# Refining a minibinder against an HPr family phosphocarrier protein

The starting design was a 93-residue minibinder that rested its second and third helices against an HPr family phosphocarrier protein from Actinomycetes. All structures and binding outcomes described here were predicted by a computer model, and none was measured.

Target sequence: MSASSELPVVLPVDLHARPAAALVRVVAGFSSTVEISQNGKQANARSVLAVIGLGARAGSTVVVRATGDDAEAALNAVASTLENTE

Starting binder sequence: DDLSEIFRALEKLAAKIPNKELRELFLKVIKEIKSDADSPREMFDILSLLFQEILMAPPGKFFGDDDEKYYEFRDELIKIMKVFEKKIEKLLQ

Backbone model:
Amino acid sequence: MSASSELPVVLPVDLHARPAAALVRVVAGFSSTVEISQNGKQANARSVLAVIGLGARAGSTVVVRATGDDAEAALNAVASTLENTE
Amino acid sequence: DDLSEIFRALEKLAAKIPNKELRELFLKVIKEIKSDADSPREMFDILSLLFQEILMAPPGKFFGDDDEKYYEFRDELIKIMKVFEKKIEKLLQ
């Protein structure tokens, strides 16, 4: 019974095209809405344009928020993807 | 054998997007695909995600109320992606 969850994630690399694409592909496997936020900007994690548009840099923190029936699983998968991306 | 023409065509196509912020973001994505991807197949796969996002975008996102220019843009993108796919097929043979 989790409708909404969020988690801060420290990026190991800039959130460029390859990590953004990996993220979009992972989120496609879940029904939850996933949002990535930094510095007052938000990106729908299903949009490769929006994710790259954040301009999030290596070493900085983004907040991942997932809402939906599979939110906790989606959040964990997204956090793992971001942490293992290069 | 050269993907330079494909990426130049994508850059010229992006330049036609009237919204400055979306145009610059499209160009940024193209540059990142060139520098980040490990292979022509990966470049194509990432570009395909961008293409899918464009096809599914709300009406007017890229070209406002100019639907004809949007469809011209989309048709040109389709042509570029088909040429890219053929180049990848040749590289695999």

On binder helix 2, L25, K28 and V29 gathered around target I52, with L25 also reaching target L49. Binder E32 and D36 lay against target H16 and hydrogen-bonded to the backbone of target A17. Binder D38, in the following loop, and E42, on helix 3, formed salt bridges with target R18.

Further along helix 3, binder I46 met target R18 and A21, binder L49 met target A21 and R25, and binder L50 covered target V48 and L49. Binder E53 hydrogen-bonded to target S47 and the backbone of target V48 and L49, while binder F62 leaned on target L49 from a loop.

Each candidate was made from the incumbent, the best design up to that point, and compared with it. Changes always refer to binder residues.

## The two helices across the target face

The binding call for E32->H/D45->W was a large predicted loss. Binder E32 had hydrogen-bonded to the target A17 backbone, whereas D45 had only grazed target R25. The candidate could not be placed reliably on the target, leaving it unclear whether the histidine or the bulky tryptophan was at fault.

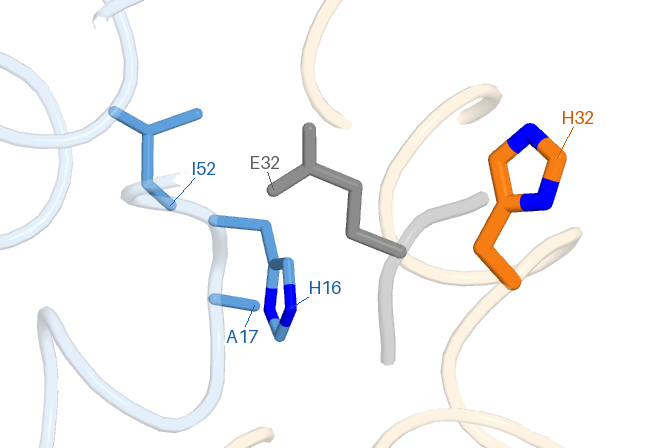
E32->H beside target H16, A17 and I52, with the old side chain in gray, the new one in orange and target residues in blue. Throughout, dashed lines are the polar contacts of just the one model drawn; a bond that most other predictions lack is treated as absent in the text.

The L25->N/I46->P candidate's engagement with the target was predicted to fade sharply. Binder L25 had nestled against target L49 and I52, but the polar asparagine only brushed target L49 and G53. Proline, which tends to distort helices, kept target A21 and exchanged R18 for A17. Binder D38 also lost its salt bridge, and a new one between binder D45 and target R25 evidently did not compensate.

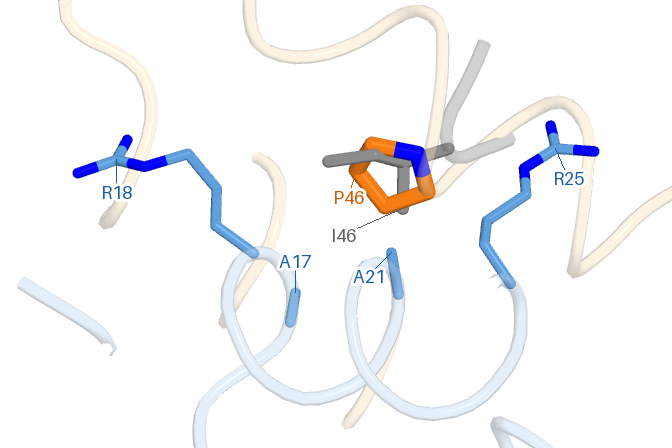
I46->P beside target A17, R18, A21 and R25.

Following I46->M/L50->I, modelled affinity decreased relative to the incumbent. Methionine preserved the contacts with target R18 and A21, but binder I50 reached only target V48, where leucine had also covered target L49. Poorer coverage of that hydrophobic pair may have contributed, although neighboring contacts shifted too.

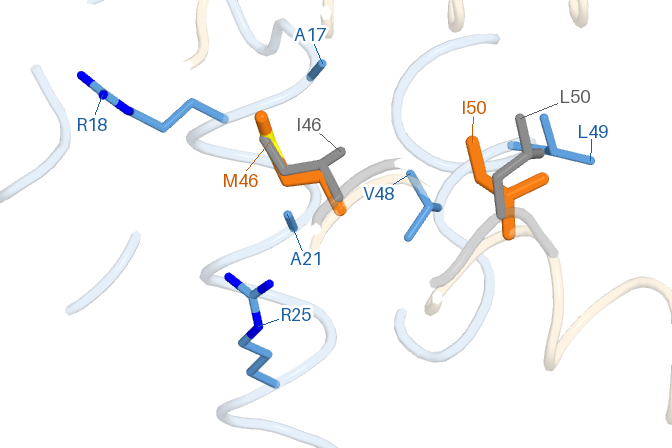
I46->M/L50->I with target R18, A21, V48 and L49.

The predicted affinity conferred by E42->Q/E53->F trailed far behind that of the incumbent. Glutamine removed a charge that had paired with target R18, and phenylalanine could not supply binder E53's hydrogen bonds around target S47. No dependable binding arrangement emerged, and either loss could have been responsible.

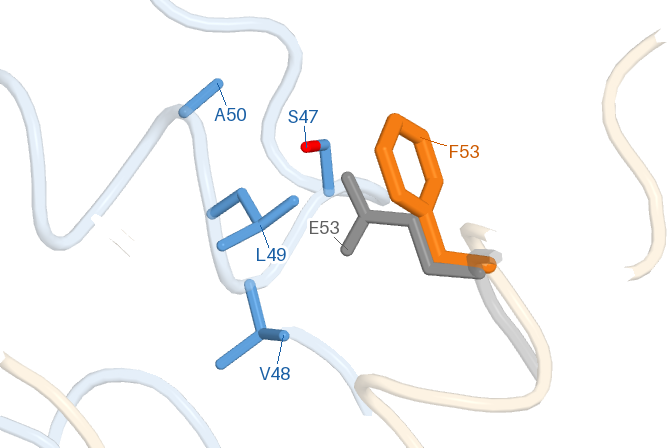
E53->F laid onto the earlier design's pose, near target S47, V48 and L49.

For I46->E/L49->E, the computed call was a heavy loss. Both original side chains had lain against target A21, and the candidate had no trustworthy placement. Acids might seem attractive near target R18 and R25, but covering an alanine would probably strip them of water at considerable cost.

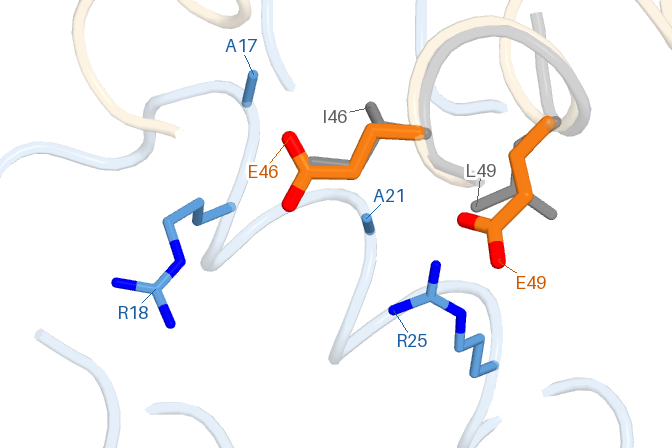
I46->E/L49->E laid onto the earlier design's pose, near target R18, A21 and R25.

With D38->G/E53->L, engagement was expected to weaken greatly. Glycine gave up a salt bridge to target R18, and leucine had no polar group to offer target S47 or the adjoining backbone. The model could not settle on a complex, as had happened when binder E42 and E53 were replaced together.

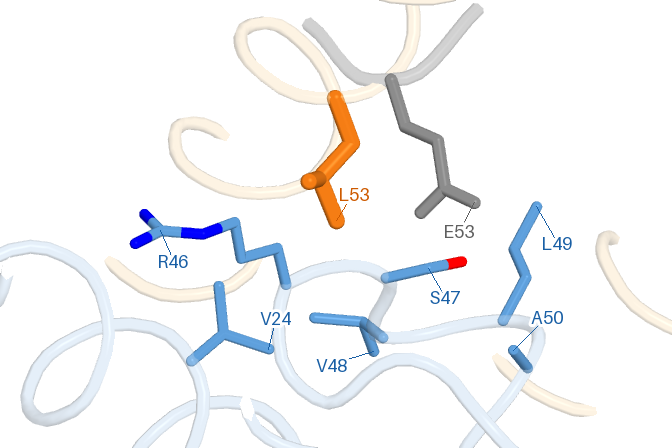
E53->L beside target R46, S47, V48 and L49.

After K28->R/L49->F, predicted affinity fell far below the incumbent's. Binder K28 had rested on target I52, and binder L49 on target A21 and R25. An aromatic ring may have been too large for the latter site, but the candidate's position was too uncertain to confirm this.

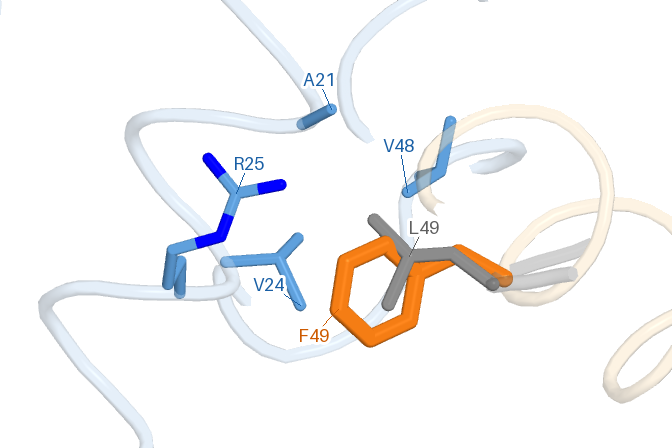
L49->F among target A21, V24, R25 and V48.

## Around target H16, R18 and A21

The modelled affinity conferred by E32->F/D36->K lagged far behind the incumbent's. Phenylalanine lay against target H16, A17 and R18, and binder K36 bonded to target R18 through its own backbone, but both hydrogen bonds to the target A17 backbone disappeared. Replacing two acids and adding a positive charge near an arginine probably also worsened the electrostatic match.

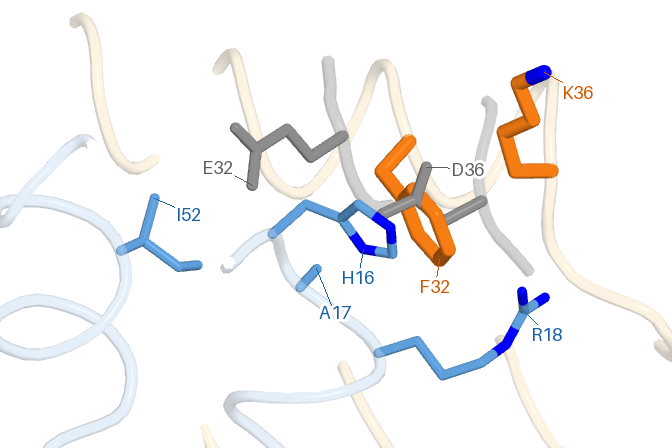
E32->F/D36->K beside target H16, A17 and R18.

The binding call for D36->T/D38->Y was a steep predicted loss. Threonine gave up the aspartate's contacts with target H16 and A17 and scarcely reached R18. Tyrosine lay along target R18 and hydrogen-bonded to its backbone, but the salt bridge was gone, and binder E42 and I46 no longer pressed against that arginine. The new contacts were apparently a poor substitute for the old.

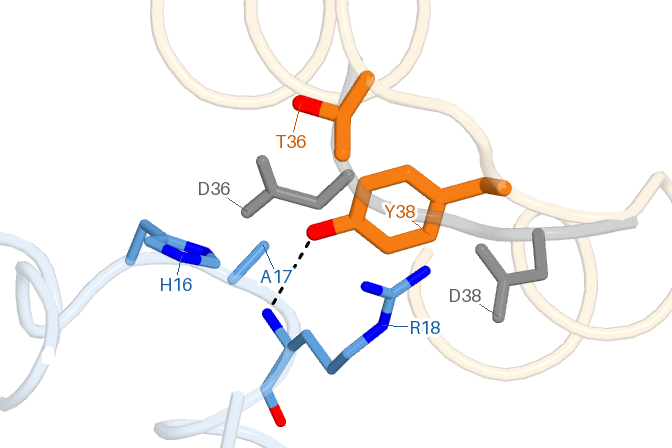
D36->T/D38->Y with target H16, A17 and R18.

The E32->Q/L49->I candidate's engagement was predicted to intensify, and it became the incumbent. Glutamine retained the contacts with target H16 and A17, including the backbone hydrogen bond, so these did not require a charge. Binder I49 kept target A21 and R25 and added V24 and V48. Isoleucine branches closer to the backbone than leucine, and that shape plausibly suited this hydrophobic patch, although neither change was tested alone.

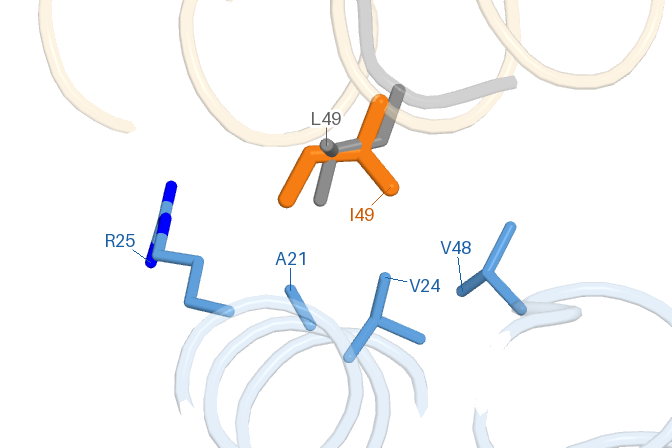
L49->I among target A21, V24, R25 and V48.

## The target's S47 to G53 stretch and its surroundings

Following L50->I/E53->D, computed affinity dropped sharply against the new incumbent. Binder I50 still touched target V48 and L49. The shorter aspartate held on to target S47 but lost the backbone hydrogen bonds to V48 and L49. Exposed backbone NH groups at the start of a helix are good partners for a carboxylate, so falling short of them may have been costly.

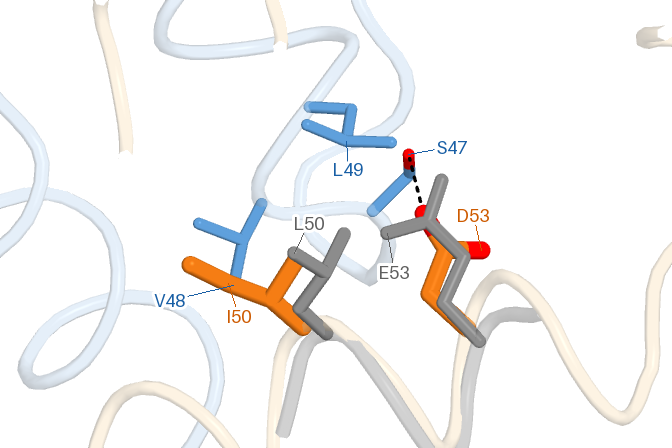
L50->I/E53->D beside target S47, V48 and L49.

The affinity expected from D36->E/E53->D trailed that of the incumbent. Binder E36 kept the backbone bonds to target A17 and R18 and added a hydrogen bond to H16, and this time binder D53 preserved the glutamate's contacts. Binder K28 slipped off target I52, but the contacts did not clearly explain the decline.

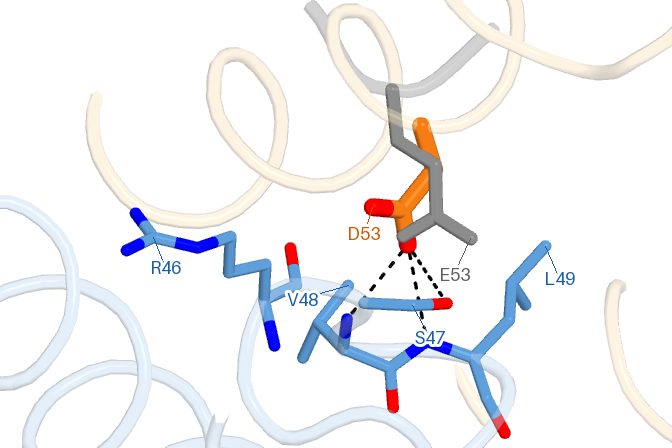
E53->D with target R46, S47, V48 and L49.

For L25->V/K28->R, the modelled call was a loss. Valine kept target L49 and I52 but no longer reached G53, while arginine rested on target I52 as lysine had. Binder V29 also moved from target I52 to A17, and binder L50 left target V48, suggesting a looser hydrophobic fit.

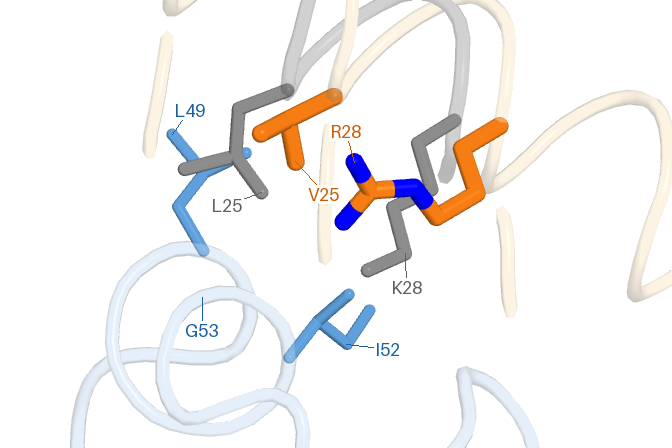
L25->V/K28->R beside target L49, I52 and G53.

With E42->L/F62->K, predicted engagement faded drastically. Leucine could not maintain the salt bridge to target R18, and lysine put a charge where an aromatic ring had covered target L49. Both looked chemically unfavorable, but there was no credible complex in which to examine them.

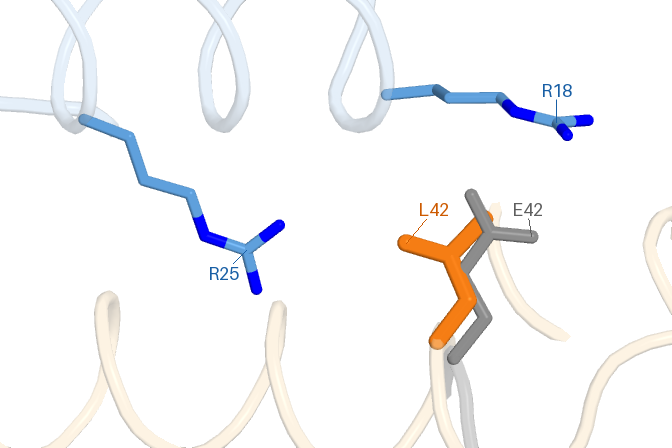
E42->L near target R18 and R25.

After I49->S/F62->W, modelled affinity sank far beneath the incumbent's. Binder I49 had spanned target A21, V24, R25 and V48, which a small polar serine was unlikely to do. Tryptophan may also have crowded target L49, where phenylalanine had fitted, though the binder's placement remained unresolved.

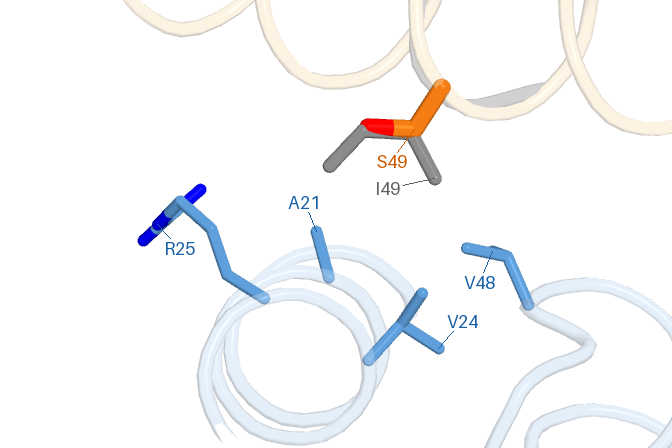
I49->S among target A21, V24, R25 and V48.

The computed affinity conferred by L25->I/D45->Y fell short of the incumbent's. Binder I25 retained target L49 but lost I52 and G53, and tyrosine merely skimmed target R25, like the aspartate before it. Binder I49 and L50 both lost target V48. As with asparagine and valine, the replacement at position 25 seemed to cover less of the target than leucine.

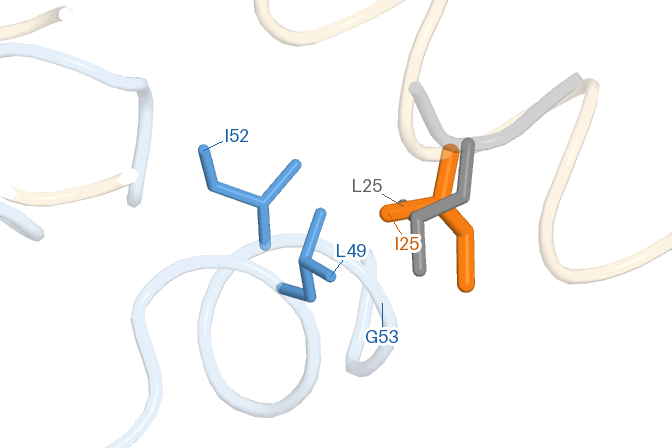
L25->I beside target L49, I52 and G53.

## Binder helix 2 and its neighbor, helix 3

The binding call for F26->V/V29->T was a predicted gain, and both changes were carried forward. Binder F26 had hardly reached target L49, whereas the smaller valine settled against it, and threonine kept position 29 on target I52. Binder D36 gained a hydrogen bond to target H16 and binder E42 closed against target R18, while binder K28 left target I52 and binder I49 left target A21 and V24. The helices may have seated differently, but these mixed shifts offered no single explanation.

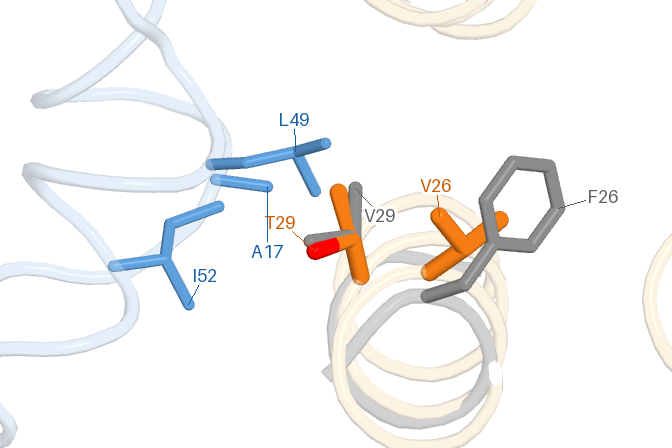
F26->V/V29->T with target A17, L49 and I52.

The S35->E/D36->E candidate's engagement was expected to strengthen, making it the next incumbent. Binder position 35 had no lasting target contact before or after. The longer E36 kept the hydrogen bond to target H16 and lay against that histidine instead of R18, while binder I49 regained target A21 and V24. A closer fit to the histidine or extra negative charge near the arginine could have helped. D36->E had earlier lost alongside E53->D, a reminder that a paired result does not settle the value of either change.

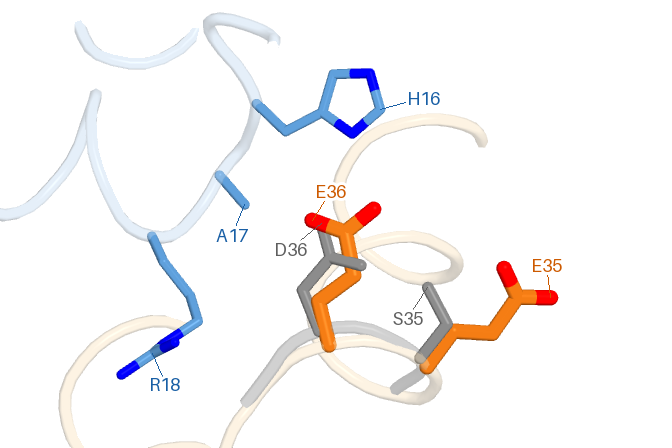
S35->E/D36->E beside target H16, A17 and R18.

Following L50->V/E53->Q, predicted affinity decreased from the incumbent's level. Valine still met target V48 and L49. Glutamine bonded to the backbone of target R46 and V48 but gave up the bonds to target S47 and L49, and binder I49 lost much of its hydrophobic contact. A neutral amide, which both donates and accepts hydrogen bonds, probably could not reproduce the carboxylate's arrangement.

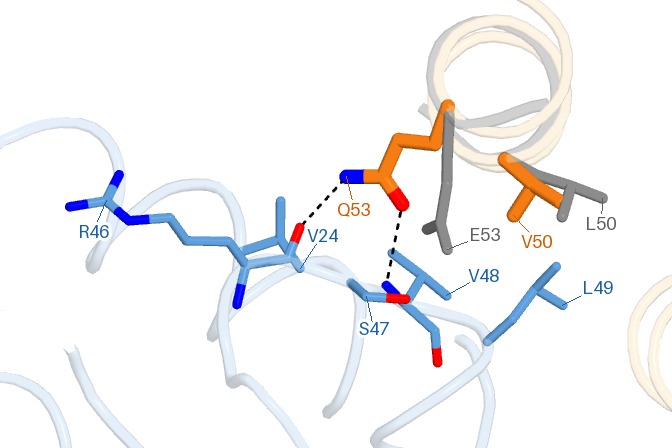
L50->V/E53->Q with target R46, S47, V48 and L49.

## The interface as a whole

The best design carried F26->V/V29->T/E32->Q/S35->E/D36->E/L49->I. It was predicted to bind far better than the starting design, and its interface was modelled with confidence.

Final binder sequence: DDLSEIFRALEKLAAKIPNKELRELVLKTIKQIKEEADSPREMFDILSILFQEILMAPPGKFFGDDDEKYYEFRDELIKIMKVFEKKIEKLLQ

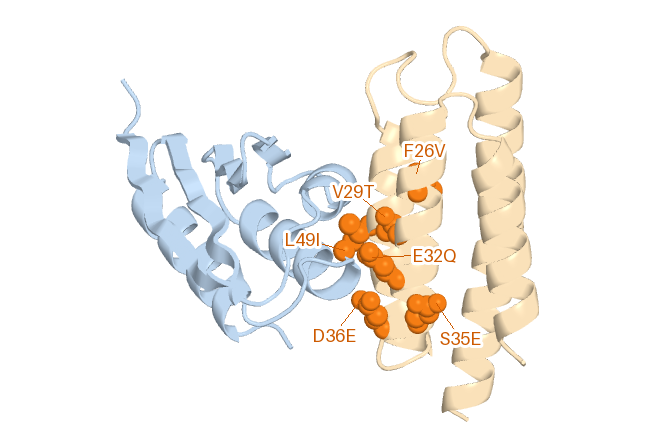
The final complex, with the target in pale blue, the binder in pale orange and the side chains that differ from the start as orange spheres.

The predictions favored a closely fitted hydrophobic center. On binder helix 2, that meant leucine at 25 against target L49 and G53, with compact side chains at 26 and 29 against target L49 and I52. On helix 3, it meant isoleucines at 46 and 49 around target A21 and leucine at 50 over target V48 and L49, supported by phenylalanine at loop position 62.

Around that center, they favored specific polar partners: glutamate at binder 53 for target S47 and the adjoining backbone, acids at 38 and 42 for target R18, glutamine at 32 for the target A17 backbone, and glutamate at 36 for target H16, accompanied by another at 35.

Because the changes came in pairs, each preference remained an inference. The predictions argued against replacing binder E53 or L25, removing the acids facing target R18, or putting a ring at binder 32 or a positive charge at 36. They also disfavored proline or an acid at binder 46, and a charged, small polar or aromatic side chain at binder 49.